The target was a bacterial cupin domain-containing protein.

Target sequence: MKYTHLNQQPTTKVSHNSAIDKQTMISSGQIDNLVYFSKACFPPGEIAAGHTHHDMTEVFFIDSGNGEFAINKQIIELTAGSCITIEPGDWHELRNTGDKPLKVTYFGLLTPVNC

Starting nanobody, numbered sequentially along its chain: QVQLVESGGGLVQPGGSLRLSCAASGFNFSYREMNWYRQVPGQGLEWVTSINTDGNTYYADSVKGRFTVSRDNPKSTVSLQMNSLKPEDTGVYYCMARHGPLSDDYHWGQGTQVTVSS

This is the structural model for those sequences.
């Protein structure tokens, strides 16, 4: 059994957007194939710039706030309770389009390429 | 095992140029965002630049217009061209790989020293 608490985790920043705080509750190497299990807080108007990963599946759960997920050529509107799976190869960009903090819980799973 | 090895650091005069290189092994380089960070004396670790898997680049305000990041996926290398160097650019430069900007699966190199001094 393993126990952590969000309040015990150091806060780090998104590399090209230092306004976005994140905290990792389960780090890589602790659970097979789990890359991380984390929480992030996007202030109003902030964006995690779009990118793609080909060997990882990401799941995002919206804890609170409103926003958009731009996924390939689609825009998905987000509210609390929204749950989005980003599959390998999906270009994706997470945006806080609301006027309140957008809080998300998210994790990544290693996904074999060409299995 | 994952390895990142920086090279190209050294001593240079203000206004000079250096090109840093980071050689990667032990992972699929083309599937990772590559980053440069620097440790400036008396300060914390500072983000300098990122290049994502699509080739898009991002720069800290303090280096925009002077630094250019690039990647060569077939050679598994990321490079940092540093022009118009200033004494405040002095520090240890680290490359770092991760899945994306929200990931905490960091792999760090050992660093290369850049000294800008007359």
């Amino acid at each position: 059994m393993k126990y952590t608490h969000l309040n015990q985790q150091p806060t780090t920043k998104v590399s090209h957007n230092s306004a976005i705080d994140k905290q990792t509750m389960i780090s890589s190497g602790q659970i097979d194939n789990l890359v991380y299990f984390s929480k992030a807080c996007f202030p109003p108007g902030e964006i995690a710039a779009g990118h793609t990963h080909h060997d990882m599946t990401e799941v995002f759960f919206i804890d609170s706030g409103n926003g958009e997920f731009a996924i390939n050529k689609q825009i998905i509107e987000l509210t609390a309770g929204s749950c989005i799976t980003i599959e390998p190869g999906d270009w994706h960009e997470l945006r806080n389009t609301g006027d309140k903090p957008l809080k998300v819980t998210y994790f990544g799973l290693l996904t074999p390429v060409n299995c | 095992q994952v390895q990142l090895v920086e090279s190209g650091g050294g001593l240079v005069q203000p206004g000079g140029s250096l090109r840093l290189s980071c050689a990667a092994s032990g992972f699929n380089f083309s599937y990772r965002e590559m980053n440069w960070y620097r440790q400036v004396p008396g300060q914390g670790l500072e983000w300098v630049t990122s290049i994502n898997t699509d080739g898009n680049t991002y720069y800290a305000d303090s280096v925009k217009g002077r630094f250019t990041v690039s990647r060569d996926n077939p050679k598994s290398t990321v490079s940092l061209q540093m022009n118009s160097l200033k004494p405040e650019d002095t520090g240890v430069y680290y490359c770092m790989a991760r899945h994306g900007p929200l990931s905490d699966d960091y792999h760090w190199g050992q660093g290369t020293q850049v000294t800008v001094s007359s």

Every structure and binding outcome described here was computed, not measured.

The first trial applied E33F/D54E/H99F to the starting design. Binder E33 had hydrogen-bonded to target H16, D54 had grazed target H51, T52 and W91, and H99 had packed against target V35 and M56 while hydrogen-bonding to D55. With these mutations, the complex was predicted to form far less readily. No reliable pose emerged. Phenylalanine cannot make either original hydrogen bond, which may have contributed.

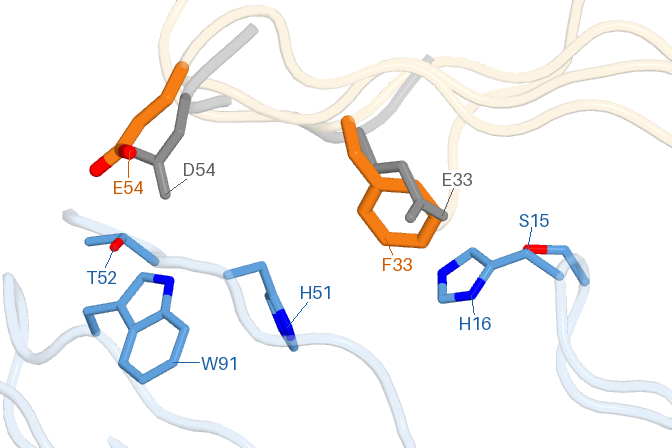
E33F/D54E overlaid on the parent pose near target H16, H51 and T52, with old side chains gray, new ones orange and target residues blue. These views use one predicted model apiece and draw its polar contacts as dashes; a bond that most other predictions lack is treated as absent in the text.

Trial 2 tested E33F/H99F alone, again replacing the binder's hydrogen-bond partners for target H16 and D55. There was reason to expect much weaker binding, and the binder could not be placed with confidence. The two phenylalanines were thus enough to unsettle the starting design without D54E.

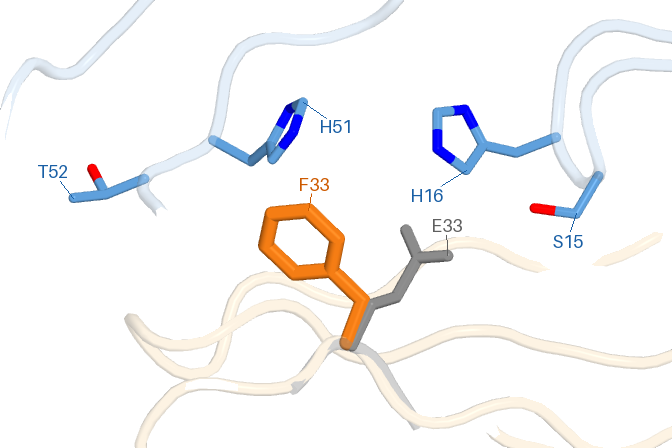
E33F overlaid on the parent pose beside target S15, H16, H51 and T52.

Trial 3 paired the same CDR1 mutation with one in CDR3, giving E33F/D105E. E33 had bonded to target H16, and D105 had rested against target V35. On this prediction, binding became far weaker, with no dependable pose. Since D105E kept its charge, suspicion fell on E33F in this background, although it was not tested alone.

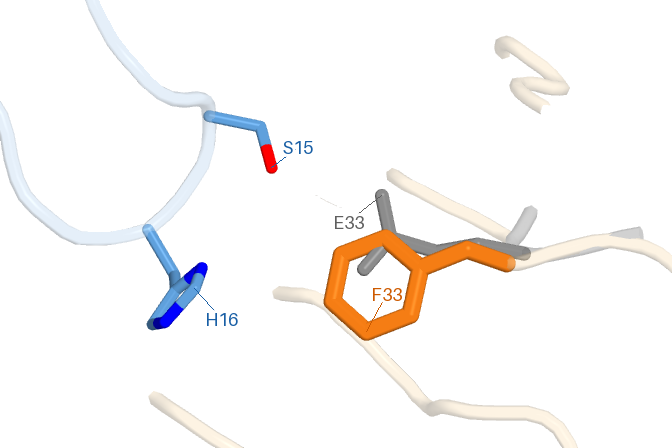
E33F beside target S15 and H16.

Trial 4 introduced R32P/E33L/Y58W. Binder R32 had formed a salt bridge with target D55, E33 had bonded to target H16, and Y58 in CDR2 had packed against target H16 and A49. The variant was modelled to engage the target much less tightly than the parent sequence, and its position was uncertain. Proline removes the charge and restricts the backbone, but the neighboring leucine or bulky tryptophan could also have been responsible.

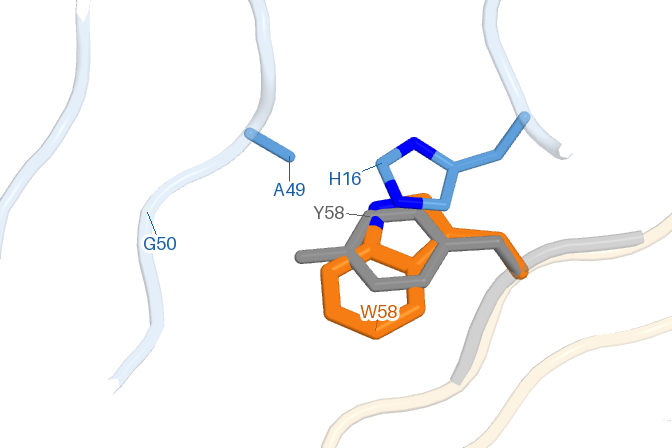
Y58W overlaid on the parent pose near target H16, A49 and G50.

Trial 5 made D54N/R98L/D104L. D54 had lightly touched the target around T52. In CDR3, R98 had hydrogen-bonded to target S15 close to positively charged K22, while D104 had formed a salt bridge with K22 and a hydrogen bond with T24. Introducing these mutations sharply lowered predicted binding and left no convincing pose. The leucines may have suited these polar partners poorly.

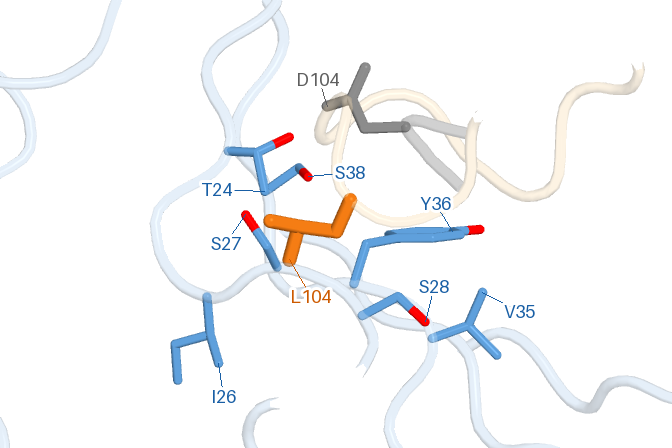
D104L overlaid on the parent pose near target T24, V35 and Y36.

Trial 6 changed two of those positions differently, with D54E/R98Q. D54 had only skimmed target H51, T52 and W91, and R98 had bonded to target S15 near K22. The variant's predicted binding was judged better, and it became the parent sequence. E54 hydrogen-bonded to both the side chain and backbone of target T52, probably thanks to its longer reach. Q98 kept the S15 bond without placing a positive charge beside K22. Either change, or both, could have accounted for the gain.

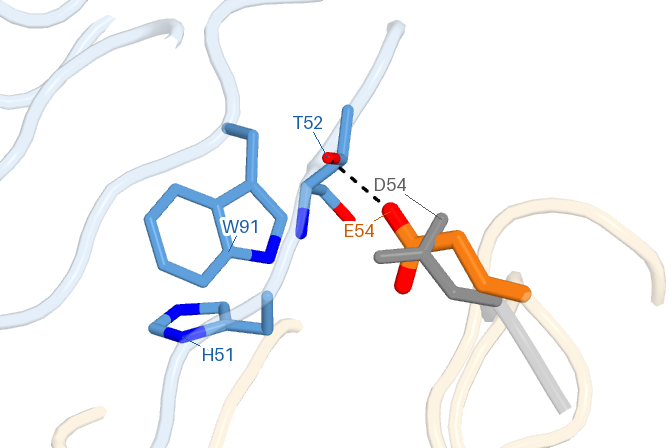
D54E beside target H51, T52 and W91.

Trial 7 applied E33F/D105E to this new parent, where E33 still bonded to target H16 and D105 still lay against target V35. The complex was predicted to form about as readily as before, so the parent sequence was kept. F33 packed on target A49, and E105 on target S28 and V35. Binder N35 and N52 gained hydrogen bonds to target S15 and the G50 backbone, while H99 lost its bond to target D55 and L102 its contact with V14. These changes may have balanced out. The pair that had been so costly in trial 3 was therefore tolerated once D54E/R98Q was present.

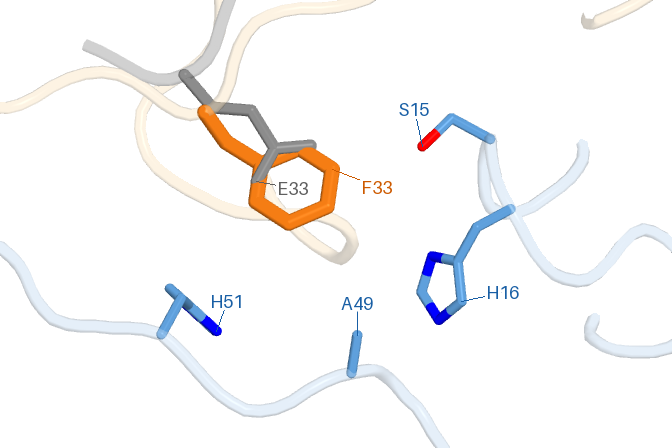
E33F near target S15, H16, A49 and H51.

Trial 8 altered CDR3 with Q98N/P101I/L102I. Q98 had bonded to target S15, and P101 had packed on target H16 and H51. L102 had nestled among target V14, F42, A48, F60 and Y106, with its backbone hydrogen-bonded to that tyrosine. Binding was expected to be much weaker, and no trustworthy pose was found. The changes looked modest, but asparagine shortens the reach, losing proline frees the backbone, and isoleucine branches earlier than leucine. Any of these might have spoiled a close fit.

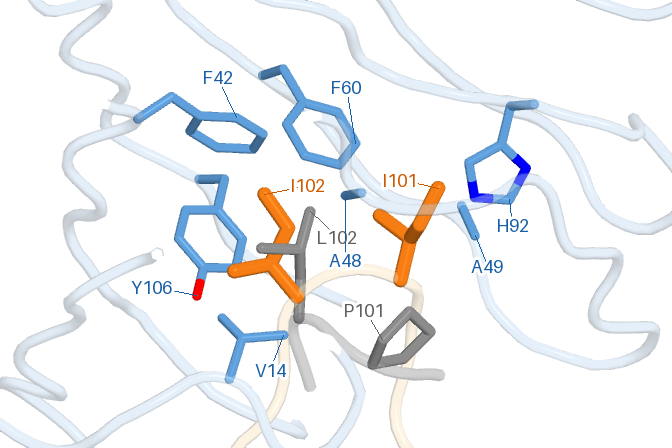
P101I/L102I near target V14, F42, A48, F60 and Y106.

Trial 9 tried E54L/P101E. E54 had hydrogen-bonded to target T52, and P101 had lain against target H16 and H51. The prediction made binding far weaker and gave no settled placement. Leucine could not preserve the side-chain bonds to T52, and replacing proline may again have disturbed the shape of CDR3.

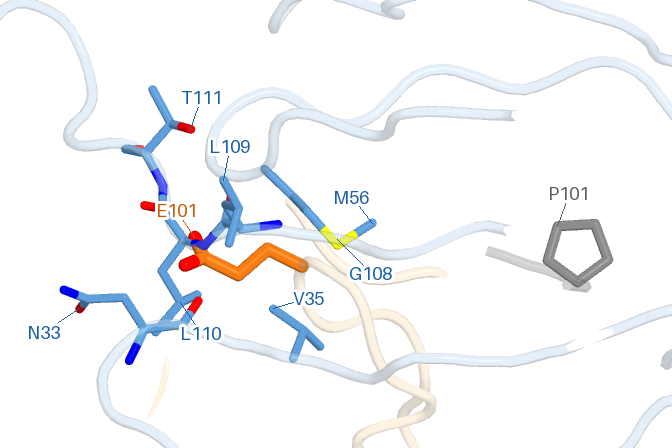
P101E overlaid on the parent pose, with target V35, M56 and L110 drawn.

Trial 10 combined Y31V/P101R. Y31 in CDR1 had packed on target H54, D55 and V113, and P101 on target H16 and H51. This binder was computed to engage the target far less tightly than the parent sequence, with no clear pose. Valine offers less packing surface than tyrosine. Hydrophobic, acidic and basic replacements for P101 had now all accompanied large losses, suggesting that proline mattered, though it was never changed alone.

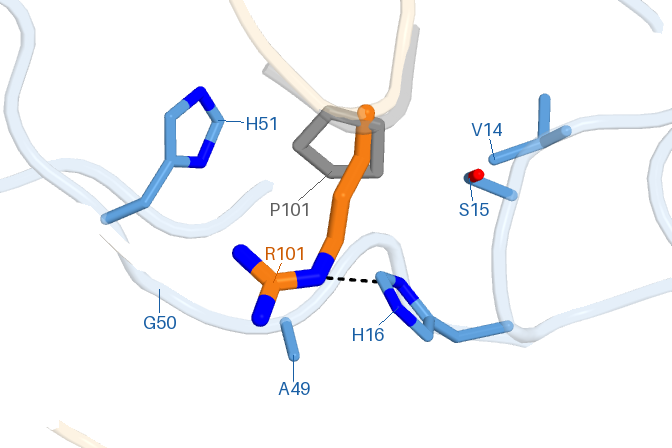
P101R near target S15, H16, A49 and H51.

Trial 11 introduced Y58T/Q98S/D104S. Y58 had covered target H16 and A49, Q98 had bonded to target S15, and D104 had bonded to target T24 while packing on T24 and Y36. The mutations greatly lowered predicted binding, and the pose was unresolved. All three replacements could still form hydrogen bonds, but they were smaller and may have fallen short of their partners.

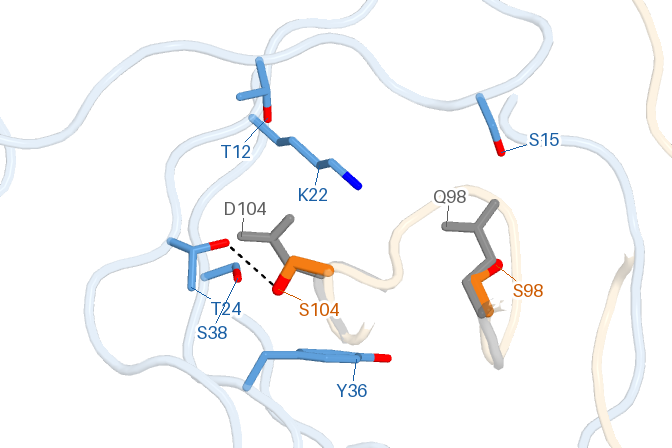
Q98S/D104S near target S15, K22, T24 and Y36.

Trial 12 tested E33F/H99F/Y106E. E33 had bonded to target H16, H99 had bonded to target D55 and packed on M56, and binder Y106 had only brushed target K22. Predicted binding was judged better than that of the parent sequence, and all three mutations were carried forward.

F33 packed on target A49, and F99 spread across target V35, H53, D55 and M56. E106 remained in slight contact with K22, now with a complementary charge. Binder N28 and N35 gained hydrogen bonds to target D55 and S15, respectively, and Y37 packed on S15, while Y31 lost target V113. Broader packing plausibly helped. The same phenylalanines had fared badly in trial 1 even with D54E, so R98Q, Y106E or both apparently made them acceptable.

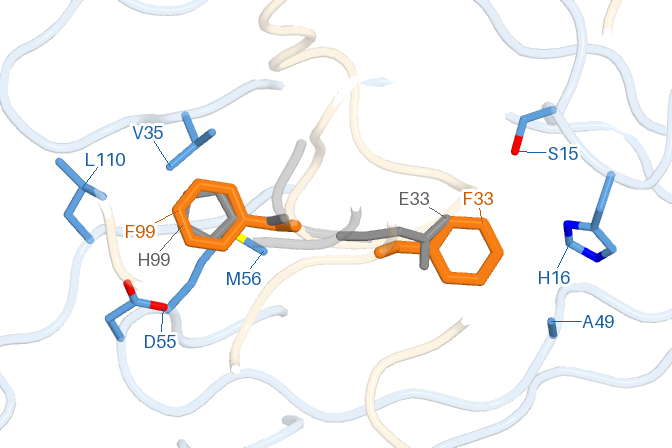
E33F/H99F near target H16, V35, A49, D55 and M56.

Trial 13 made N28T/N52S. N28 in CDR1 had hydrogen-bonded to target D55, and N52 in CDR2 to the backbone of target G50. With this pair, the complex was predicted to form more readily, and the variant became the parent sequence. T28 had no consistent target contact and S52 only grazed G50, although binder E54 now packed on target H51. The contacts did not readily explain the improvement, but they showed that both hydrogen bonds were dispensable here.

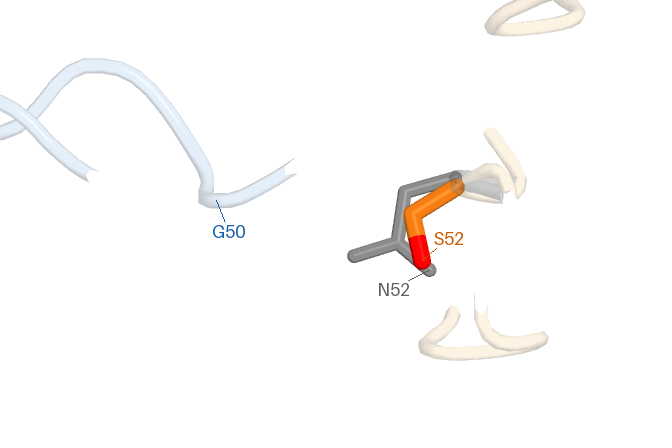
N52S beside target G50.

Trial 14 examined Y58F/F99V. Y58 had packed on target H16 and A49, and F99 on target V35, H53, D55 and M56. There was reason to expect weaker binding, so the parent sequence stayed. F58 kept both of its contacts, whereas V99 reached only H53 and M56. Binder E54 gained a bond to the target T52 backbone, but L102 lost target V14 and S103 lost its bond to target Y36. The smaller residue at 99 was the likelier cause, though it was not isolated.

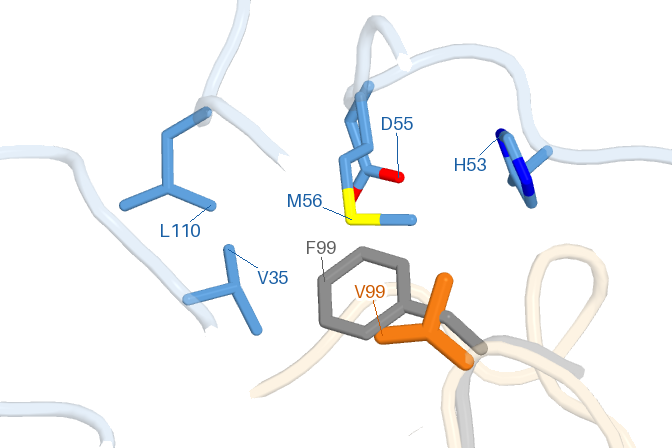
F99V near target V35, H53, D55, M56 and L110.

Trial 15 applied F33Y/S50Q/Y58V. F33 had packed on target A49, S50 had lightly touched target S15 and H16, and Y58 had lain against H16 and A49. On this prediction, binding became much weaker. Y33 packed on target H51 instead, V58 kept only H16, and Q50 still made only glancing contact. Binder D104 gained packing on target Y36, but N35 and Y37 lost target S15, and T53 lost its bond to the target T52 backbone. Withdrawing both aromatic rings from A49 may have loosened this side of the interface.

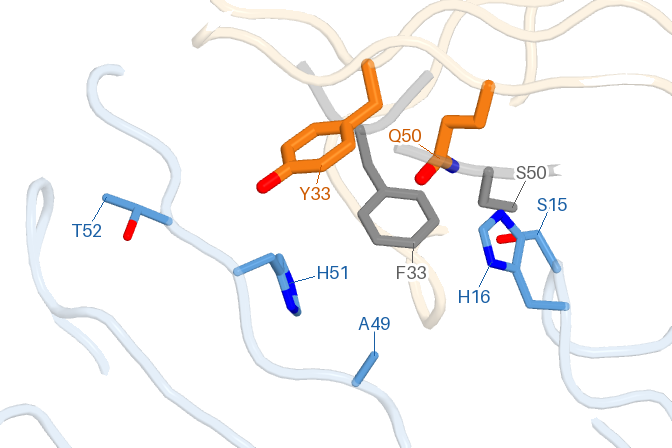
F33Y/S50Q near target S15, H16, A49, H51 and T52.

Trial 16 introduced Y31R/N35D/S103D. Y31 had packed on target H54 and D55, and N35 had bonded to target S15. S103 had packed against and bonded to target Y36, with its backbone bonded to K22. The variant was predicted to engage the target far less tightly than the parent sequence and had no credible pose. Placing charges at three neutral contact positions may have cost more in lost hydration than it returned.

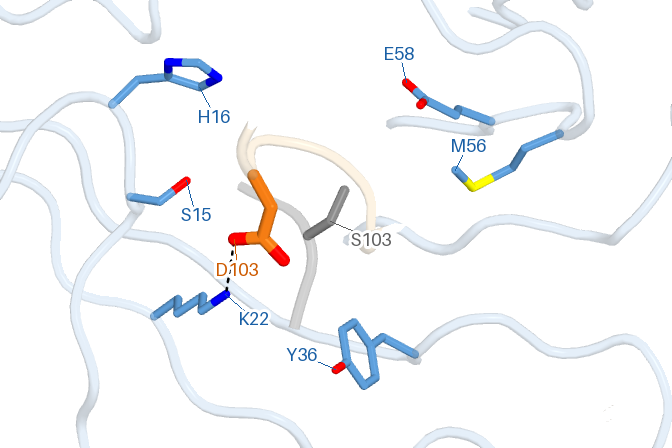
S103D near target K22, Y36, M56 and E58.

Trial 17 tested R32H/E54N. R32 had formed the salt bridge with target D55, and E54 had bonded to target T52 while packing on H51 and W91. These mutations lowered predicted binding steeply and left the binder's placement in doubt. Histidine is shorter than arginine and mostly uncharged, so it probably could not sustain the salt bridge, and asparagine may have lacked glutamate's reach.

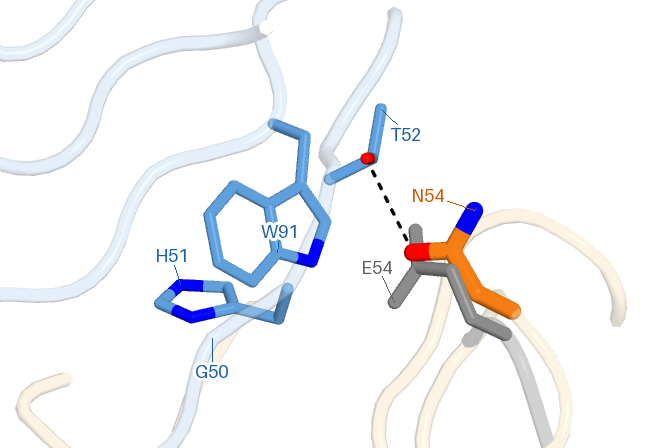
E54N near target G50, H51, T52 and W91.

The best design overall came from trial 13 and carried N28T/E33F/N52S/D54E/R98Q/H99F/Y106E. It was predicted to bind far better than the starting nanobody, with a confidently modelled interface in which binder E106 formed a salt bridge with target K22.

Final sequence: QVQLVESGGGLVQPGGSLRLSCAASGFTFSYRFMNWYRQVPGQGLEWVTSISTEGNTYYADSVKGRFTVSRDNPKSTVSLQMNSLKPEDTGVYYCMAQFGPLSDDEHWGQGTQVTVSS

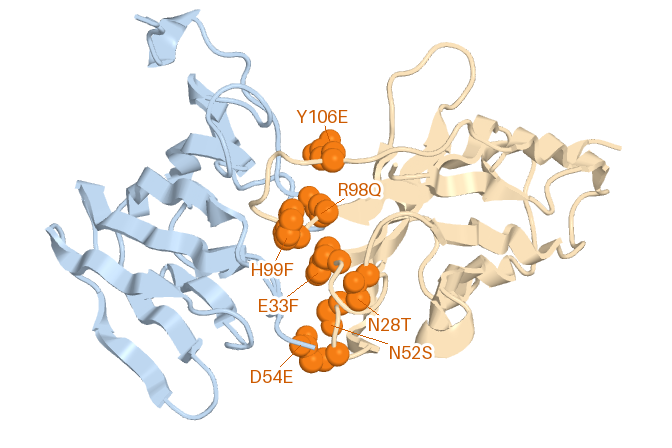
The whole final complex, with the target pale blue, the binder pale orange and side chains that differ from the start as orange spheres.

For this target, the predictions favored a CDR3 that kept P101 against target H16, A48, A49 and H51, and L102 in the largely hydrophobic pocket of target V14, F42, A48, F60 and Y106. They favored aromatic rings at binder 31 against target H54 and D55, at 33 and 58 against target A49, and at 99 across target V35, H53 and M56. The phenylalanines at 33 and 99 were favorable only alongside other mutations.

Around this packing, the preferred polar residues were R32 for target D55, T53 and the long acidic E54 for target T52, and neutral N35 and Q98 for target S15, which framework Y37 and W47 also covered. Binder S103, D104 and E106 met target Y36, T24 and K22, respectively.

The predictions argued against replacing P101 or R32, shrinking the aromatic side chains, putting leucine in place of polar contacts, adding charges at binder 31, 35 and 103, or keeping a positive charge beside target K22. Because every trial changed several residues, these preferences were better supported as combinations than as rules for single positions.